The target was a Rieske (2Fe-2S) protein from the Terrabacteria group, possibly just one domain of it.

Target sequence: MAEFITVAATSDVEEGAAKAFEVKGAEVAVARSGSALYAFSDICTHRHCNLSMGGEIDGTTIRCECHGSMFSMETGEVIEGPATEAIKTYGVREQDGQIQVEA

Starting nanobody, numbered sequentially along the chain: QVQLVESGGGLVQAGGSLRLSCAASGSIDDLDIRGWYRQAPGKQRELVAAISSTGRRGYADSVKGRFTLSRDNAKNTVYLQMNSLKPEDTAVYYCNVNDDEQYWGQGTQVTVSS

Predicted structure:
Amino acid sequence: MAEFITVAATSDVEEGAAKAFEVKGAEVAVARSGSALYAFSDICTHRHCNLSMGGEIDGTTIRCECHGSMFSMETGEVIEGPATEAIKTYGVREQDGQIQVEA
Amino acid sequence: QVQLVESGGGLVQAGGSLRLSCAASGSIDDLDIRGWYRQAPGKQRELVAAISSTGRRGYADSVKGRFTLSRDNAKNTVYLQMNSLKPEDTAVYYCNVNDDEQYWGQGTQVTVSS
């Protein structure tokens, strides 16, 4: 059963930044871009680099720093390789000063 | 079967330093000890530092410039050098490996007094 789990205060994830958390056994990145939050697997599907560690956020996309794979933060789909597999996305919301991930 | 053992935690005054170690045992020839998470009381475990399979290192903004990740492949050990420690760094620190099964150690407590 999915539930919303508090991972951080609203201020902990700044515009253009991402942080990762362990949520129900998964490594989940939470990113802020253009006043929106996105939650997705922190693990790049190419070679398992952590997207939150140096990933470049531009609009609704994130580029892995290791080999340059690019993913949609909205859908998890690969926009540019070398990755070929999508990353999983998660529900995310801000409520009562908290960022919550649906997992 | 892999076991991860964290060590090197302790009580230290603000501004001090600690070096954490994460040693892996068992058959991990293809496993990467990836990095370090920490968990403060009442909070989710958060990523602090990571090392990729290509050897690149990343750090959370809150620790960048103060923490340094290193690896000793001969000893199958990853280290986290923590300098300029602050009370907000107080947490249990865990290392992990990148595998289909998530392997976590028992953690090592770091307490930074003001």
């Amino acid at each position: 059963m999915a539930e919303f789990i508090t991972v951080a205060a609203t201020s902990d994830v700044e515009e253009g930044a991402a942080k990762a958390f362990e949520v129900k056994g998964a490594e989940v990145a939470v990113a802020r871009s253009g006043s929106a939050l996105y939650a997705f697997s922190d693990i790049c599907t190419h070679r398992h680099c952590n997207l939150s560690m140096g990933g470049e956020i531009d609009g609704t996309t994130i580029r892995c720093e290791c080999h340059g794979s690019m993913f949609s933060m909205e859908t998890g789909e690969v926009i540019e390789g070398p990755a070929t597999e999508a990353i999983k996305t998660y529900g995310v919301r801000e409520q009562d000063g908290q960022i919550q991930v649906e997992a | 079967q892999v076991q991860l053992v964290e060590s090197g935690g302790g009580l230290v005054q603000a501004g001090g330093s600690l070096r954490l170690s994460c040693a892996a045992s068992g058959s991990i020839d293809d496993l990467d000890i990836r990095g370090w998470y920490r968990q403060a009381p009442g909070k989710q475990r958060e990523l602090v530092a990571a090392i990729s399979s290509t050897g690149r290192r990343g750090y959370a903004d809150s620790v960048k410039g103060r923490f340094t990740l290193s690896r000793d492949n001969a000893k199958n050990t990853v280290y986290l050098q923590m300098n300029s420690l602050k009370p907000e760094d107080t947490a249990v620190y865990y290392c992990n490996v990148n595998d289909d099964e998530q392997y976590w150690g028992q953690g090592t407590q770091v307490t930074v007094s003001s």

All structures and outcomes here are model predictions, and none has been checked by experiment.

## Mutant 1: Ser53 and Gly58

With threonine in place of Ser53 and tyrosine in place of Gly58, both in CDR2, the modelled interface deteriorated. Thr53 packed against target Arg47 and Cys49 but lacked the serine's hydrogen bond to the Arg47 backbone. Tyr58 reached target Met53, Gly54 and Glu65, while binder Ser52 lost its contact with Cys49. The added packing may not have repaid those losses, and the starting design remained the running best.

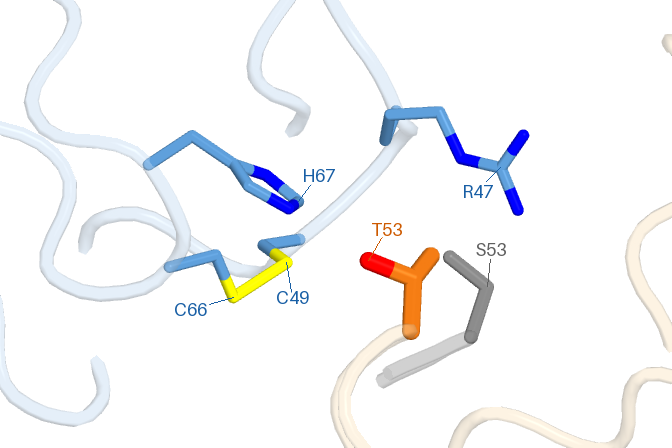
Threonine in place of Ser53 near target Arg47 and Cys49, with the old side chain gray, the new one orange and target residues blue. Here and below, any dashes link polar atoms that lie close in one sampled model; the discussion ignores those that don't recur across predictions.

## Mutant 2: Arg34

Lysine in place of Arg34, in CDR1, left computed binding about the same. Both positively charged side chains formed a salt bridge with target Glu27, so either seemed adequate for that job. Arginine stayed.

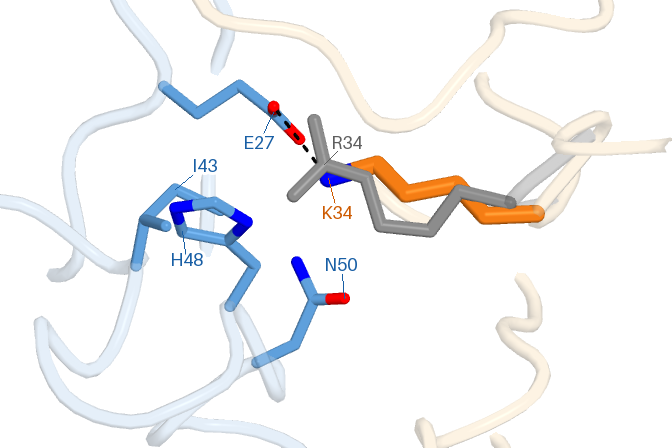
Lysine in place of Arg34, with target Glu27, His48 and Asn50.

## Mutant 3: Gly58 and Asn98

Asparagine in place of Gly58 in CDR2, combined with glutamate in place of Asn98 in CDR3, was disfavored by the calculation and dropped. Where glycine had only grazed target Met53, Asn58 packed against it and hydrogen-bonded to target Glu65, but binder Ser52 again lost Cys49. Glu98 lay against target His48 as the asparagine had, adding a charge without gaining a salt bridge.

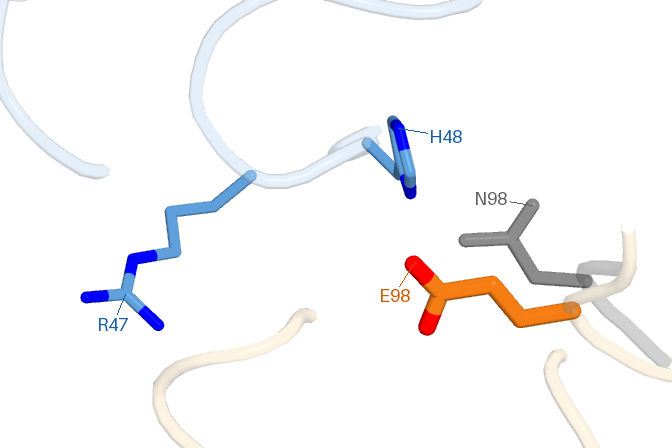
Glutamate in place of Asn98, beside target Arg47 and His48.

## Mutant 4: Gly58 and Gln102

Pairing asparagine in place of Gly58 with glutamate in place of CDR3's Gln102 made little predicted difference, and neither was kept. Asn58 behaved as before. Gln102 had rested on target Gly25, whereas Glu102 sat against the like charge of target Glu27. New hydrogen bonds to Glu27 from binder Asn96 and Asn98 may have offset that repulsion. The comparison also made Glu98 the likelier liability in the previous mutant.

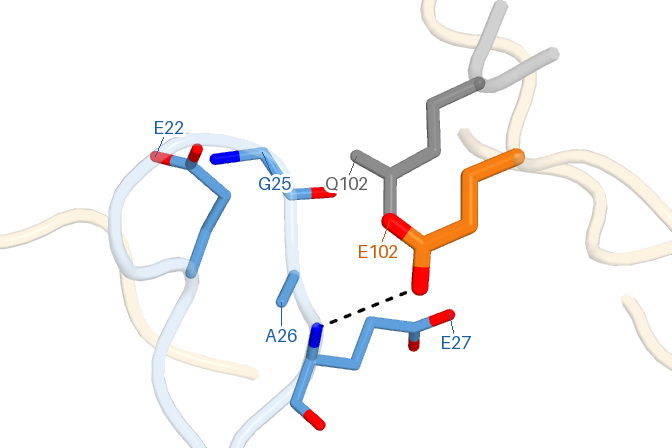
Glutamate in place of Gln102, near target Gly25 and Glu27.

## Mutant 5: Arg56 and Asn96

Threonine in place of Arg56 in CDR2 and aspartate in place of Asn96 in CDR3 were together expected to hurt, and were discarded. Arg56 had formed a salt bridge with target Glu65 and packed on Cys66, while Asn96 had lain at the edge of target Glu27. The mutant could not be docked reliably, so its contacts were unknown. Threonine may have been too short to reach Cys66, or aspartate may have been repelled by Glu27.

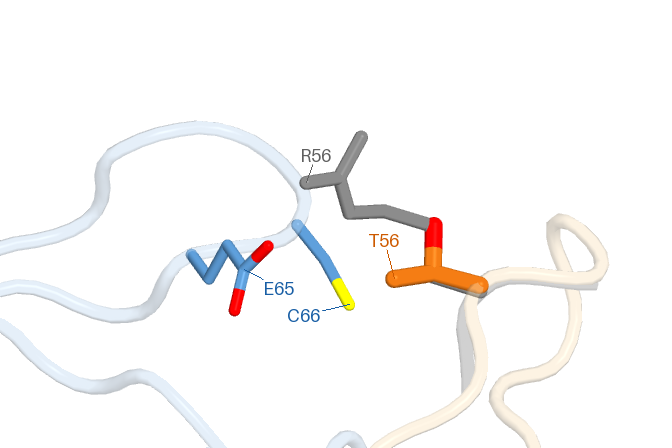
Threonine in place of Arg56, with target Glu65 and Cys66.

## Mutant 6: Arg56

The modelled interface improved with histidine in place of Arg56, and this mutant became the running best. His56 kept the packing on target Cys66 but gave up the salt bridge to Glu65, which was therefore apparently dispensable. Elsewhere, binder framework residue Glu46 gained a salt bridge with target Lys19. The compact ring may have let the whole nanobody settle a little differently.

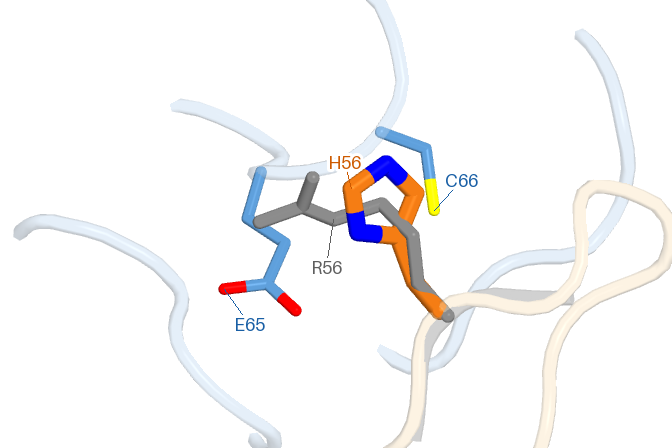
Histidine in place of Arg56, next to target Glu65 and Cys66.

## Mutant 7: Gln102

On its own, glutamate in place of Gln102 was predicted to weaken binding. In the running best, this CDR3 glutamine had no stable partner, and the glutamate merely brushed target Gly25. Binder Arg45 gained packing on target Glu22, but the bridge from binder Glu46 to target Lys19 disappeared. That loss, or extra negative charge near an acidic patch, could have been the cost. Gln102 stayed.

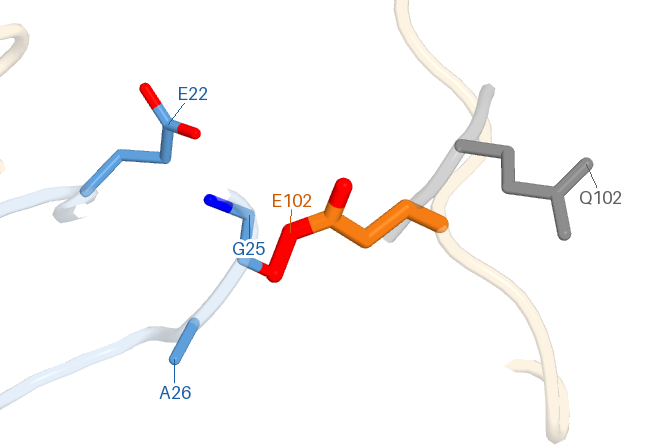
Glutamate in place of Gln102, near target Glu22 and Gly25.

## Mutant 8: Asn98

Computed binding hardly moved with phenylalanine in place of Asn98. The ring turned a marginal CDR3 contact with target His48 into real packing. Binder Arg34 also gained a hydrogen bond to the His48 backbone, and binder Arg45 packed on target Glu22. The contacts did not explain why these gains brought no benefit, and the running best was unchanged.

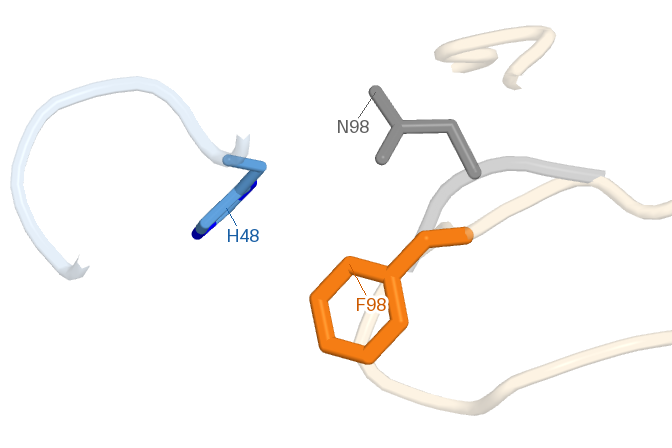
Phenylalanine in place of Asn98, beside target His48.

## Mutant 9: Thr54 and Asn98

Phenylalanine in place of both Thr54 in CDR2 and Asn98 in CDR3 was favored by the calculation, giving a new running best. Thr54 had only skimmed target His67, but Phe54 spread across Arg47, Cys49, Cys66 and His67, a loop surface apparently suited to a broad, nonpolar ring. Phe98 packed on target Ile43 and His48, and binder Arg34 left target Glu27 for His48. Since Phe98 alone had been neutral, Phe54 probably supplied the gain, possibly with its help.

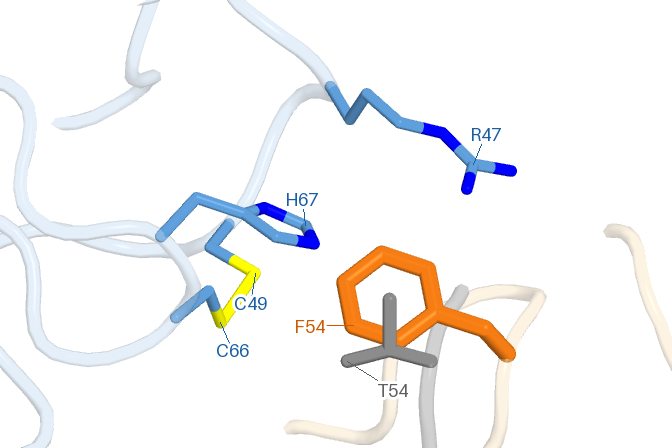
Phenylalanine in place of Thr54, among target Arg47, Cys49, Cys66 and His67.

## Mutant 10: Ser53

Computed binding went down with leucine in place of Ser53, so the serine stayed. It had been in only faint contact with target Arg47, but leucine found no lasting partner at all, and neighboring binder Phe54 lost its packing on Arg47. The branched, greasy side chain may have disturbed the way CDR2 presented that ring.

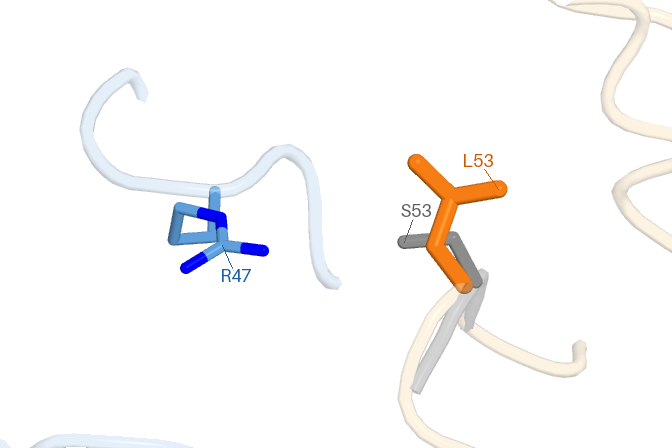
Leucine in place of Ser53, near target Arg47.

## Mutant 11: Tyr59

Asparagine in place of Tyr59, in CDR2, was expected to hurt and was not carried forward. Both residues made only glancing contact with target Met53, so the local contacts offered no explanation. Farther away, binder Arg34 regained its salt bridge with target Glu27 while binder Glu46 lost the one with Lys19, suggesting an indirect effect on the pose.

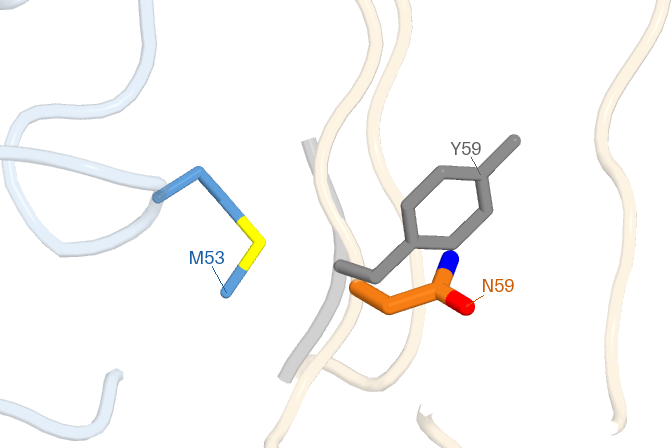
Asparagine in place of Tyr59, with target Met53.

## Mutant 12: Ser53

With glutamate in place of Ser53, the modelled interface was about as good as before. The serine's faint contact with target Arg47 became a salt bridge. Charged groups give up favorable interactions with water when they pair, which may have cancelled the benefit. The running best kept serine.

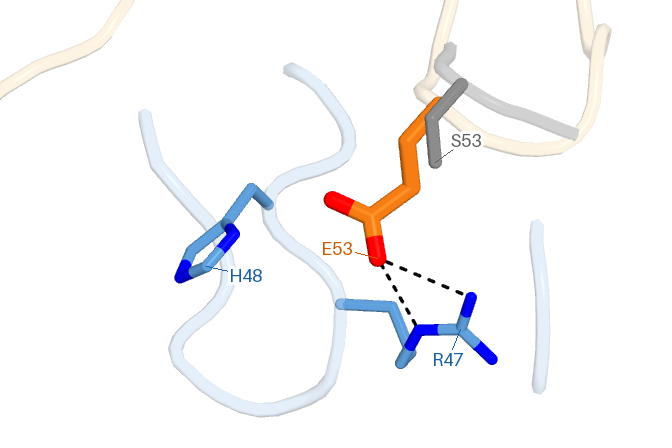
Glutamate in place of Ser53, beside target Arg47 and His48.

## Mutant 13: Ser52 and Phe54

Tyrosine in place of Ser52 plus isoleucine in place of Phe54, both in CDR2, was strongly disfavored and set aside. Serine had just reached target Cys49, whereas Tyr52 packed on Cys49, Asn50 and Cys66 and hydrogen-bonded to Asn50. Ile54, however, retained only target His67 from the phenylalanine's patch. Losing the ring's coverage was a plausible cause, though crowding by the tyrosine could also have contributed.

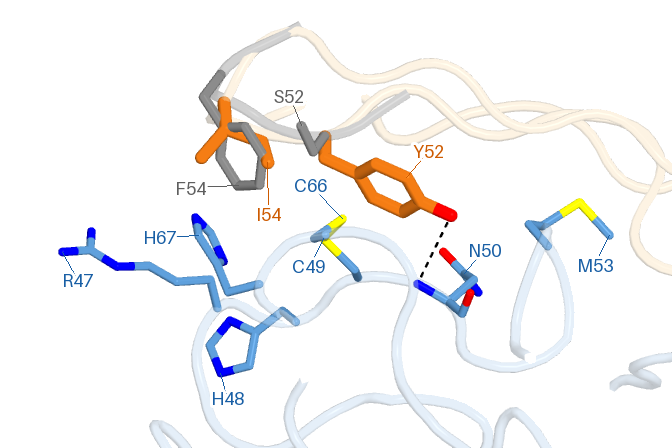
Tyrosine in place of Ser52 and isoleucine in place of Phe54, with target Cys49, Asn50, Cys66 and His67.

## Mutant 14: Arg34 and Phe54

The modelled interface deteriorated with lysine in place of Arg34 in CDR1 and leucine in place of Phe54 in CDR2, and both were dropped. Lys34 preserved the arginine's hydrogen bonds to target Asn50 and the His48 backbone, but not its packing on His48. Leu54 touched only target His67, and binder Glu46 lost its bridge to target Lys19. Lysine had been tolerated in the starting design, so suspicion fell more on leucine, which lacks a flat aromatic face.

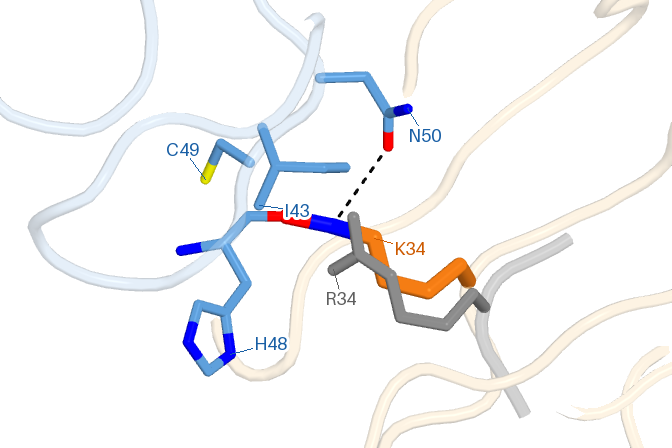
Lysine in place of Arg34, near target His48 and Asn50.

## Mutant 15: Arg34 and Phe54

Tyrosine in place of both Arg34 and Phe54 was predicted to weaken binding, leaving the running best as it was. Tyr34 gave up the arginine's contacts with target His48 and Asn50, although binder Ile33 now packed on His48. Tyr54 held only target His67, and binder Gln44 lost its hydrogen bond to the target Glu22 backbone. The added hydroxyl may have kept the ring at 54 from seating, but the two replacements could not be judged separately.

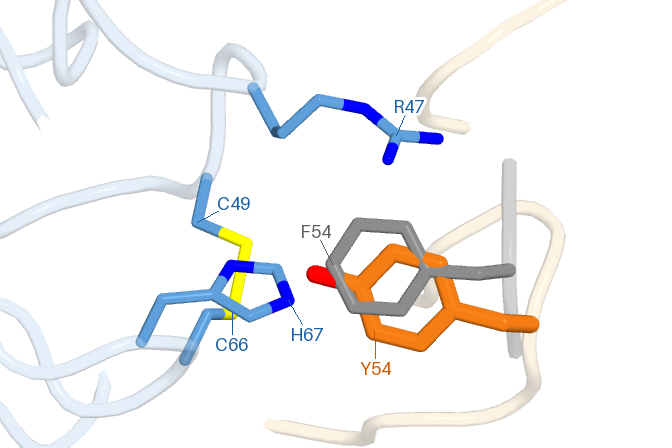
Tyrosine in place of Phe54, with target Arg47, Cys49, Cys66 and His67.

## Mutant 16: Ile33 and Gln102

Computed binding went up with asparagine in place of Ile33 in CDR1 and glutamate in place of Gln102 in CDR3, and the pair entered the running best. Ile33 had lacked a consistent partner. Asn33 took over from binder Arg34, packing on target His48 and hydrogen-bonding to its backbone and to Asn50, a job that suits a short amide. Glu102 lost the glutamine's hydrogen bond to target Glu27 and lay against that like charge, while binder Trp104 gained a hydrogen bond to the target Gly25 backbone. Glu102 had not helped earlier, which pointed toward Asn33, but the asparagine was never tried alone.

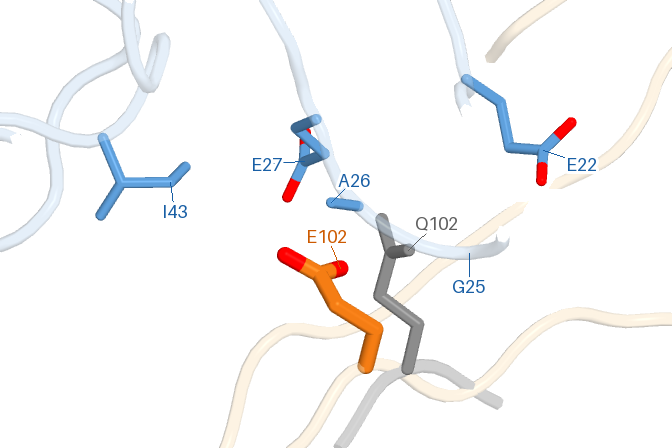
Glutamate in place of Gln102, near target Glu22, Gly25 and Glu27.

## Mutant 17: His56 and Gly58

Glutamate in place of His56 with leucine in place of Gly58, both in CDR2, was expected to hurt badly and was not kept. His56 had packed on target Glu65 and Cys66 and hydrogen-bonded to Glu65, and Gly58 had sat just within reach of target Met53. No trustworthy pose emerged for the mutant. Repulsion between Glu56 and target Glu65 was a reasonable guess, as was crowding from leucine.

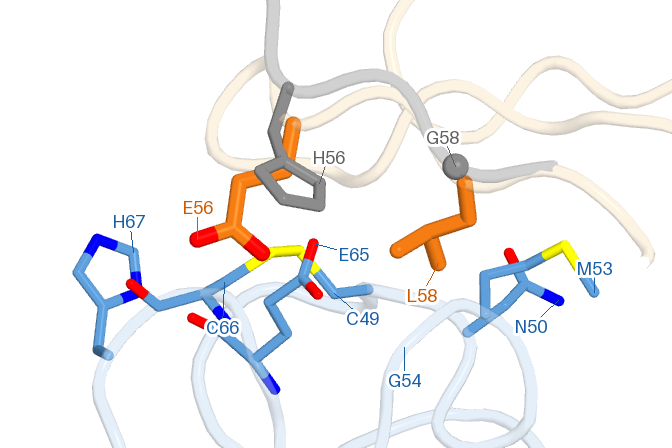
Glutamate in place of His56 and leucine in place of Gly58, laid onto the earlier design's pose near target Met53, Glu65 and Cys66.

## The overall best

Mutant 16 was the best design, with a confidently modelled interface and much stronger predicted binding than the start. It carried Asn33, Phe54, His56, Phe98 and Glu102.

Final sequence: QVQLVESGGGLVQAGGSLRLSCAASGSIDDLDNRGWYRQAPGKQRELVAAISSFGHRGYADSVKGRFTLSRDNAKNTVYLQMNSLKPEDTAVYYCNVFDDEEYWGQGTQVTVSS

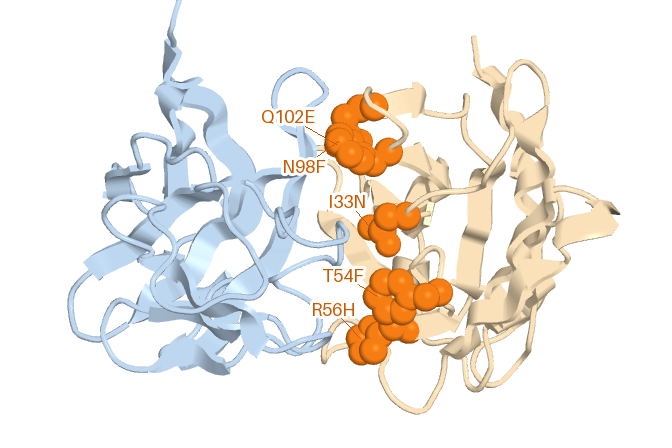
The final complex, with the target pale blue, the binder pale orange and side chains that differ from the start as orange spheres.

## What the predictions favored

Part of the interface came from framework residues that were never varied. Binder Arg45 and Leu47 paired backbone to backbone with target Glu22 and Ala20, while binder Tyr37, Gln44 and Trp104 covered the region around target Phe21, Glu22 and Glu27. The salt bridge from binder Glu46 to target Lys19 was lost in several disfavored mutants and looked worth preserving.

On the target's loops, the predictions favored phenylalanine at binder position 54, covering Arg47, Cys49, Cys66 and His67, and histidine at 56, against Glu65 and Cys66. They also favored designs with a hydrogen-bonding side chain facing target His48 and Asn50, finally Asn33. Binder Phe98 added packing on His48 but was neutral alone, and Glu102 was a tolerated passenger at least, with no demonstrated benefit of its own.

The calculations argued against leucine at binder position 53 and asparagine at 59. Isoleucine, leucine or tyrosine at 54, threonine or glutamate at 56, and bulky residues at 52 or 58 appeared only in disfavored mutants, though always with a second replacement. New acidic side chains near target Glu27 or Glu65 called for caution, and an extra contact or salt bridge did not by itself raise predicted binding.